A binder for this site on a RelE/ParE family toxin from Nannocystis had to accommodate two kinds of chemistry on one largely helical face: hydrophobic side chains that favor burial, and charged ones that need water or a polar partner. The binder was a nanobody, numbered sequentially along its chain. All structures and outcomes came from computational prediction of the interface, not from measurement.

Target sequence: MHKLFFTLEARADLRGARSWCRTAYPNEYPRFCQIFADAFEEIAESPLRWAPWRAPDYRRRLLPPYPYAIVYHLAADHVLIDAILHQRQDPTRRFPP

Starting nanobody: QVKLEESGGGSVQAGGSLRLSCAASGHIYGLLSSGWFRQVPGKEREGVARIRKSTGRTWYADSVRDRFTISQDNAKNTVYLQMNSLKLEDTAIYYCTLLYFNFESESGFYDVWGQGTQVTVSS

Predicted starting complex, target first:
Amino acid sequence: MHKLFFTLEARADLRGARSWCRTAYPNEYPRFCQIFADAFEEIAESPLRWAPWRAPDYRRRLLPPYPYAIVYHLAADHVLIDAILHQRQDPTRRFPP
Amino acid sequence: QVKLEESGGGSVQAGGSLRLSCAASGHIYGLLSSGWFRQVPGKEREGVARIRKSTGRTWYADSVRDRFTISQDNAKNTVYLQMNSLKLEDTAIYYCTLLYFNFESESGFYDVWGQGTQVTVSS
């Protein structure tokens, strides 16, 4: 299993998504957190499993039923989580096509 | 904080059986998997068995495959290791472990370890 780190931006993204879920849907919050935790474990175990998304080597994992995606890349011997994007966000500023 | 309580260790003759239990208490958001490591004094810890909470998928070290069975009771937050056909080389300190995701930490992944329980197999 690869080591996994978060960019400052990704940490802020995740904090915001968690805060919104906790406030708007408190009964869903434990499941919401668990789905993210499971996803991070799977990415750290098999970082090449999800397809390339944007240059140079960003990959994207969707998280149904929630409207979020995890953006990450494999760097040498570790994984860097680059963003947690809501489906309504325009990714172009942070990740040009 | 998650706390672990281990039980079921002891001495047994080769070919015998033991069942280890590990009960978790406390906050359990972000629990990913539960498992067992073992350590022979003077050697590094060795993974024995692991079970993923969300799927029930299991993993076993080759040296214990088909002899040991890991299982979980999610209602009691307890994981079990059934150890059959025990061999002299199974003698070790067995540690219950939890893999946990801490959303406030920089790296995320976090191990919680039990205090260990001795298993001794004699001929």

The first mutant combined Y29->W in CDR1 with F101->L in CDR3. Binder Y29 had rested against target Y29 and P30, and F101 against target F6, A37 and F40. I'd call the pair a loss for predicted binding. No reliable pose emerged, and neither substitution could be blamed individually.

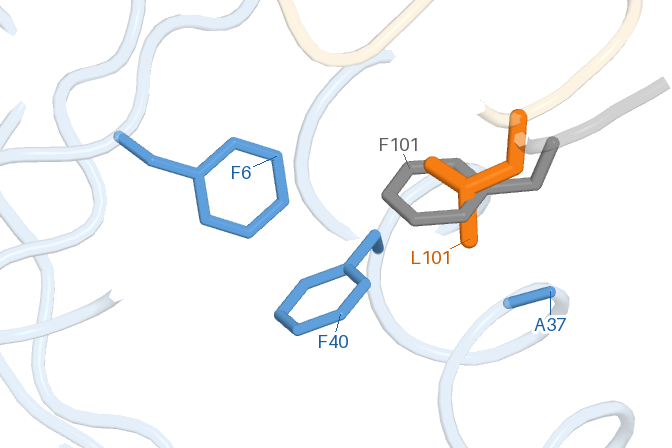
F101->L near target F6, A37 and F40, with the old side chain gray, the new one orange and target residues blue. Only one of the repeated predictions is pictured each time, with dashes for its possible hydrogen bonds; the text follows the consensus of the predictions, so the two can differ.

L32->P in CDR1 and S54->M in CDR2 replaced a leucine touching target A37 and E41 and a serine hydrogen-bonded to target D38. Against the starting design, this mutant lost on predicted affinity. Its placement was uncertain; proline may have strained the loop, and methionine lacks serine's hydroxyl.

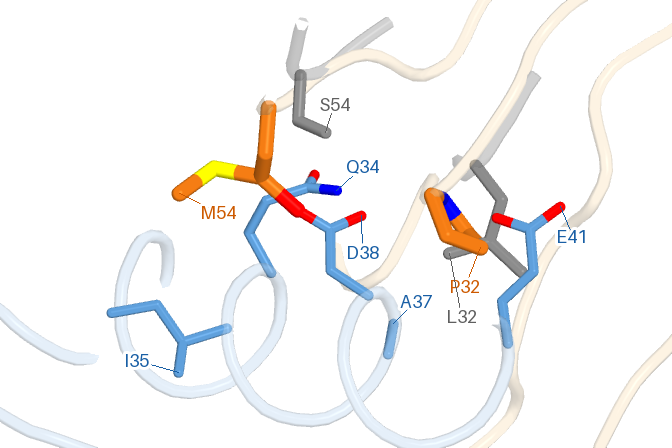
L32->P and S54->M near target Q34, A37, D38 and E41.

F101->Y and F109->Y added hydroxyls to CDR3 rings that contacted target F6, A37 and F40, and target L4, F40, E41 and A44, respectively. The pair was predicted to be strongly affinity-reducing. No dependable complex was obtained, perhaps because this mostly nonpolar surface offered little room or partnership for hydroxyls.

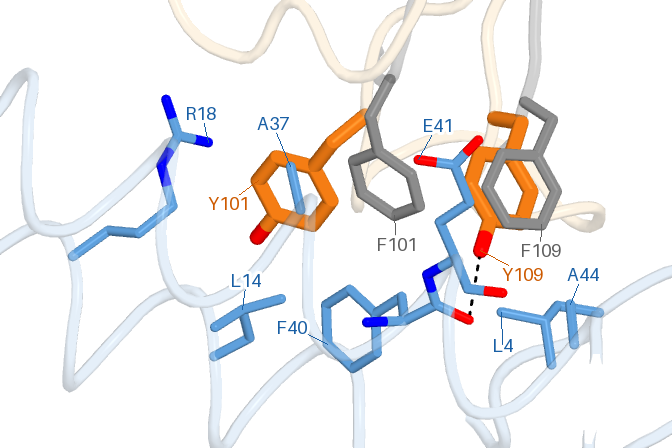
F109->Y and F101->Y near target L4, A37, F40, E41 and A44.

F101->L was then made alone, removing the ring beside target F6, A37 and F40. Predicted binding got worse. The pose was again unresolved, suggesting that hydrophobicity without phenylalanine's flat shape was insufficient. This substitution could have accounted for the first mutant's loss.

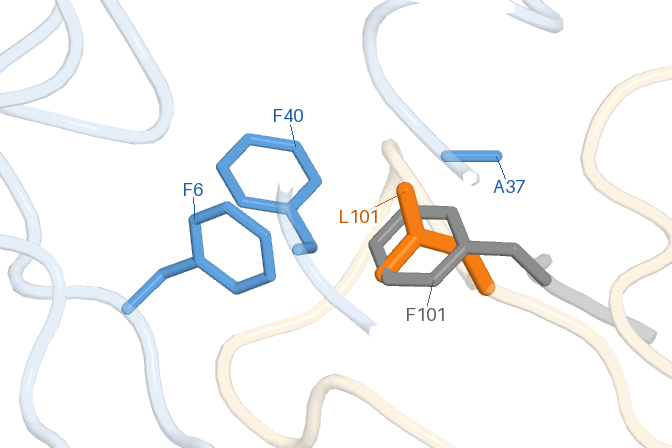
F101->L beside target F6, A37 and F40.

S54->Y and F101->S altered the hydrogen-bond partner of target D38 and the ring against target F6, A37 and F40. I'd call this a heavy loss for predicted binding. The binder could not be placed reliably. Serine probably left the hydrophobic patch uncovered, although the tyrosine may also have contributed.

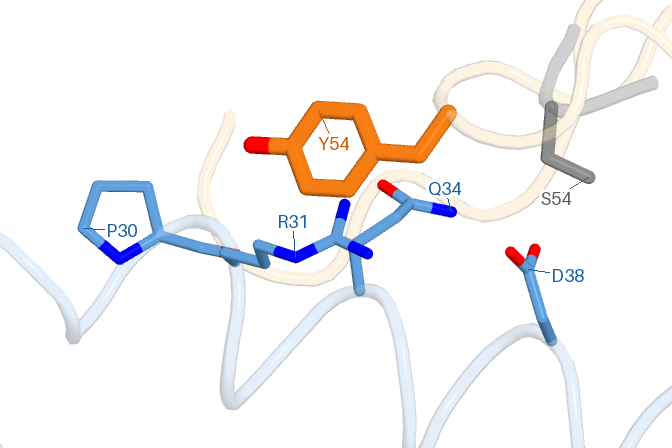
S54->Y near target P30, R31, Q34 and D38.

S105->G removed a CDR3 side chain that only grazed target R11. The mutant won on predicted affinity and became the best design so far. Glycine made no lasting contact, but binder F103 gained a backbone hydrogen bond to target R18, and S107 shifted from target F5 to F6. The R50 salt bridge to target E45 and the S54 bond to target D38 disappeared. Glycine's backbone freedom may have let the loop settle better.

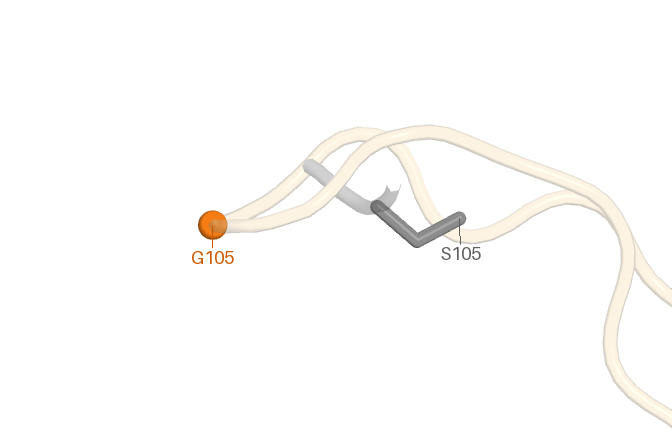
S105->G, with the old binder laid onto the new pose and no target residue close enough to be drawn.

G30->Y in CDR1 came with Y100->R in CDR3. The glycine had lightly brushed target Q34 and A37, while Y100 had no persistent contact. The pair was affinity-enhancing in the prediction and was kept. Y30 lay against target C33, and R100 stayed unengaged. Binder S33 gained hydrogen bonds to target E41, which L99 also reached, while binder Y29 left target Y29. The added ring plausibly helped, but was not tested alone.

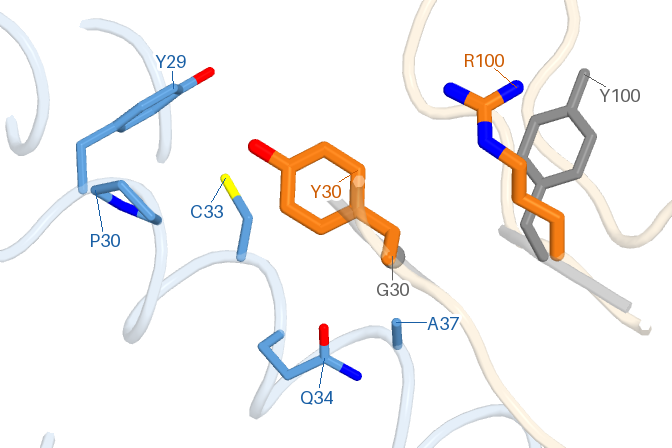
G30->Y and Y100->R, with target Y29, P30, C33, Q34 and A37.

L32->R, S54->R and L99->M followed. L32 had contacted target A37, D38 and E41, S54 target D38, and L99, in CDR3, target M1 and E41. Modelled binding got much worse, with no trustworthy pose. Despite the acidic neighbors, long arginines may have been too bulky here.

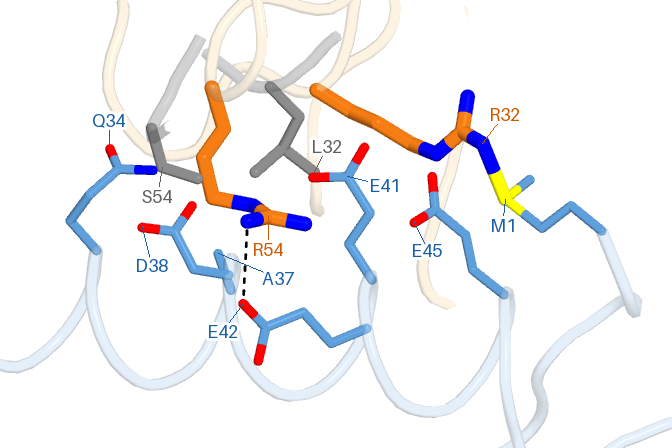
L32->R and S54->R near target A37, D38, E41, E42 and E45.

R50->Q in CDR2 and F103->E in CDR3 replaced an arginine paired with target E41 and E45 and a ring nestled among target L14, R18, C33, F36 and A37. I'd call the combination a large setback for predicted binding. No clear pose remained. Losing salt bridges and putting a carboxylate into a mostly hydrophobic pocket were both plausible causes.

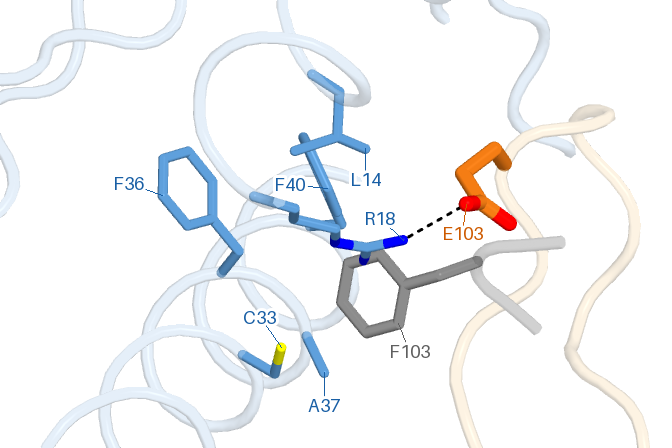
F103->E among target L14, R18, C33, F36, A37 and F40.

E106->G, Y110->T and D111->E all lay in CDR3, where E106 had skimmed target R11 and the others had no stable contact. Against the best design so far, this mutant won on predicted affinity, and all three were retained. The G106 backbone hydrogen-bonded to target R11, T110 and E111 remained unengaged, and binder E104 lost its salt bridge to target R18. A more pliable loop may have helped, though credit could not be divided.

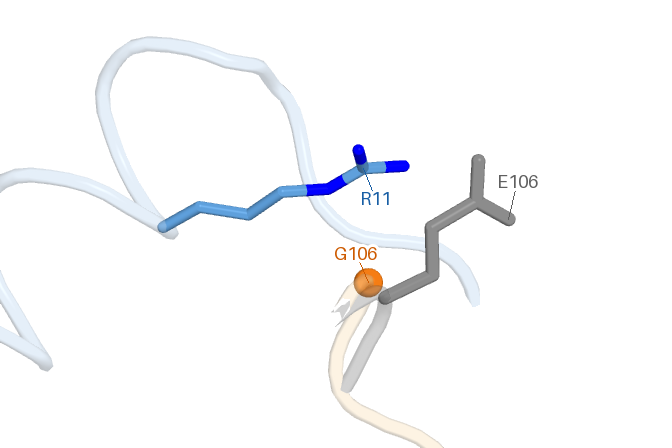
E106->G beside target R11.

The next mutant carried L31->Y, L32->V and G106->L. The backbones of L31 and G106 had bonded to target Q34 and R11, respectively, and L32 had touched target A37, D38 and E41. The set was computed to be affinity-reducing. Y31 kept its bond, V32 no longer reached target D38, and L106 traded its bond for packing against target F6, R11 and L14. Target E41 gained a salt bridge from binder R52 but lost its links to S33 and R50, which may have outweighed the new packing.

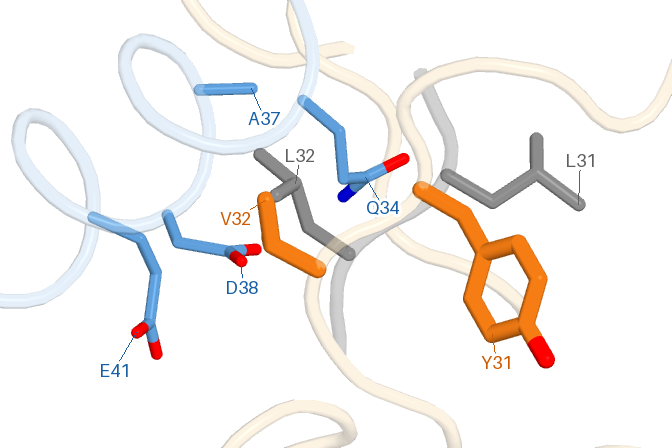
L32->V and L31->Y near target Q34, A37, D38 and E41.

L31->V and R52->E changed the backbone partner of target Q34 and a CDR2 arginine paired with target E42 and E45. Predicted binding fell sharply. V31 preserved its bond, but E52 found no regular partner, and binder S33 and R50 let go of target E41. Charge repulsion was the likely cause, despite restored links from S54 to target D38 and E104 to target R18.

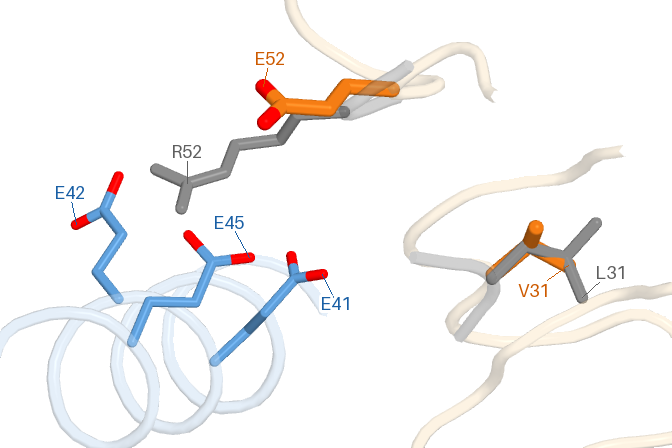
R52->E and L31->V, with target E41, E42 and E45.

L31->Q and F103->W involved the same backbone bond to target Q34 and the ring among target L14, R18, C33, F36 and A37. I'd call this mutant a loss for expected binding. Q31 kept the bond, whereas W103 no longer reached target F36 or A37. Binder G105 bonded to target R11, but S107 left target F6. The larger indole may have sat too shallowly.

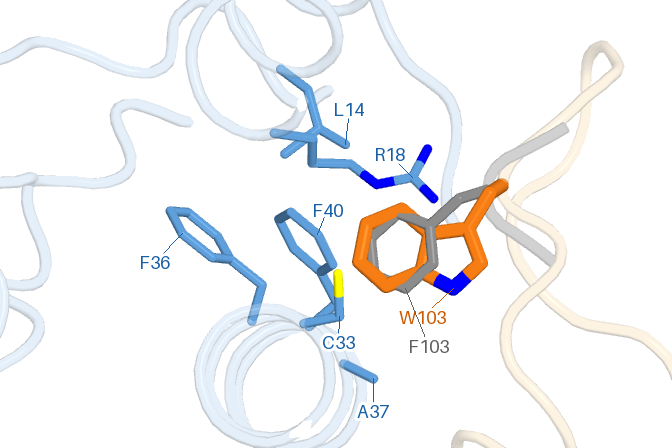
F103->W among target L14, R18, C33, F36, A37 and F40.

Y30->G and S33->T, both in CDR1, replaced the ring against target C33 and the serine bonded to target E41. Compared with the best design so far, the mutant lost on modelled affinity. G30 made a backbone bond to target Q34 and T33 preserved serine's bonds, but binder R50 parted from target E41. The result was consistent with a useful Y30 ring, without isolating it.

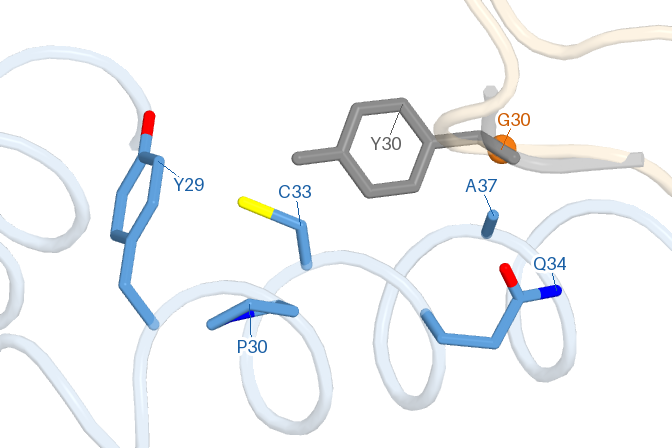
Y30->G near target Y29, P30, C33, Q34 and A37.

L32->F, S33->T and R50->K converged on target E41, which L32 had touched along with target A37 and D38, S33 had hydrogen-bonded, and R50 had salt-bridged. The combination was predicted to be severely affinity-reducing. Its pose was indeterminate; extra bulk or the loss of arginine's broad charged group may have disturbed this cluster.

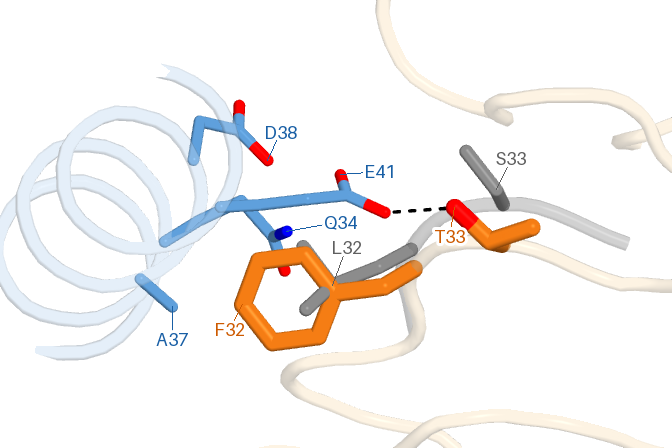
L32->F and S33->T near target Q34, A37, D38 and E41.

T55->D in CDR2 changed a residue without lasting contacts, and S107->L in CDR3 one that touched target F6. Predicted binding got better, and both were carried forward. L107 spanned target F6, R11 and L14, and binder E104 regained target R18. However, D55 approached the like-charged target E42, R52 approached target R49, and salt bridges from R50 to target E41 and R52 to target E42 were lost. Leucine's added burial probably outweighed these costs, although it was not isolated.

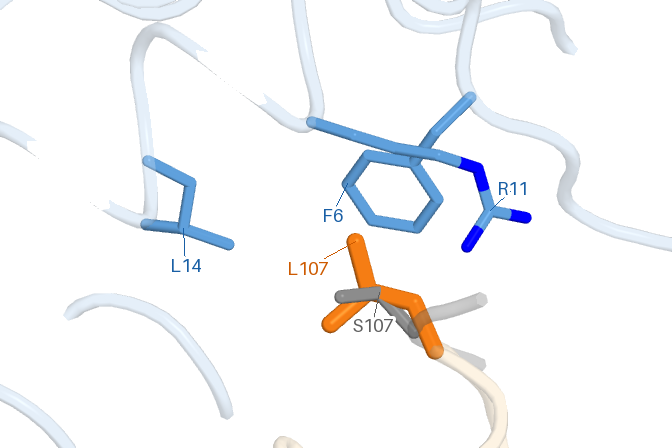
S107->L beside target F6, R11 and L14.

F101->G deleted the side chain against target F6, A37 and F40. I'd call it a major loss for predicted binding. G101 made no sustained contact, binder F103 picked up target F6, Y30 exchanged target Q34 for R18, and R50 lost target E45. These rearrangements apparently could not replace the missing ring.

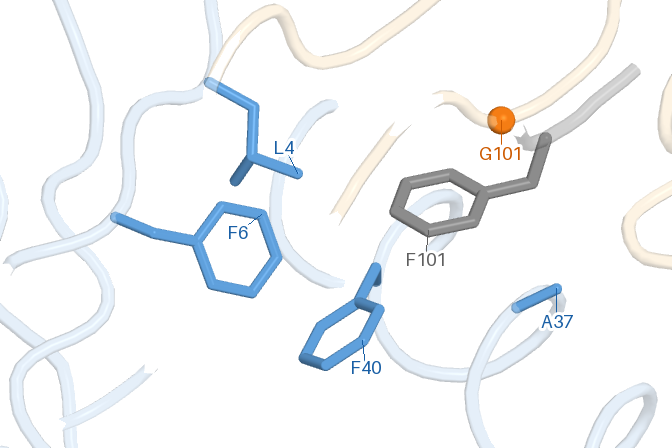
F101->G near target L4, F6, A37 and F40.

Y30->D and L99->E put acids where tyrosine had contacted target C33 and Q34 and leucine target M1 and E41. Against the best design so far, the mutant lost heavily on predicted affinity. D30 formed a salt bridge with target R18, but E99 sat near target E41, and the S33 backbone bond to E41 and the R50 bridge to target E45 vanished. Repulsion and lost packing probably both contributed.

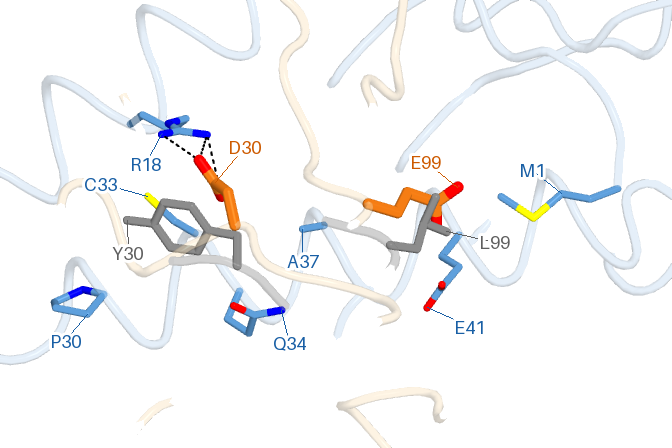
Y30->D and L99->E near target M1, R18, C33, Q34 and E41.

The best design overall carried G30->Y, T55->D, Y100->R, S105->G, E106->G, S107->L, Y110->T and D111->E. It had a confidently modelled interface and was predicted to bind far better than the start.

Final nanobody: QVKLEESGGGSVQAGGSLRLSCAASGHIYYLLSSGWFRQVPGKEREGVARIRKSDGRTWYADSVRDRFTISQDNAKNTVYLQMNSLKLEDTAIYYCTLLRFNFEGGLGFTEVWGQGTQVTVSS

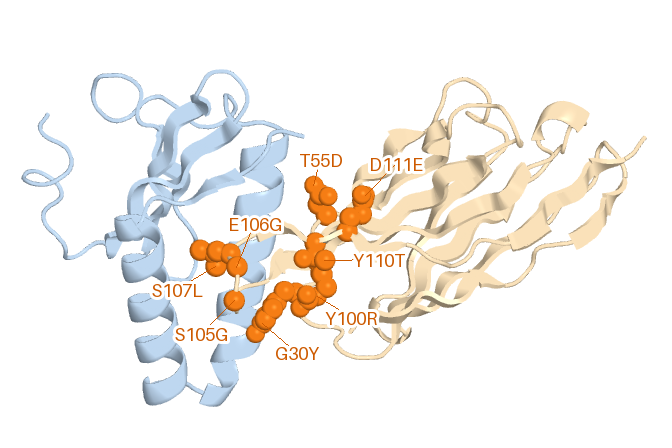
The whole final complex, with the target pale blue, the binder pale orange and side chains differing from the start as orange spheres.

The predictions favored phenylalanine at binder positions 101, 103 and 109, covering the hydrophobic surface from target L4 and F6 to L14, F36 and F40. Evidence was firmest at 101, where single substitutions were tested. They also favored glycine at 105 and, as parts of combinations, glycine at 106, leucine at 107 against target F6, R11 and L14, and tyrosine at 30 against target C33. Around target E41 and E45, the preferred designs kept arginines at 50 and 52, serine at 33 and leucines at 32 and 99, while position 31 held target Q34 through its backbone. The predictions argued against acids at 52 or 99, extra bulk at 32, and resizing the phenylalanines or making them polar.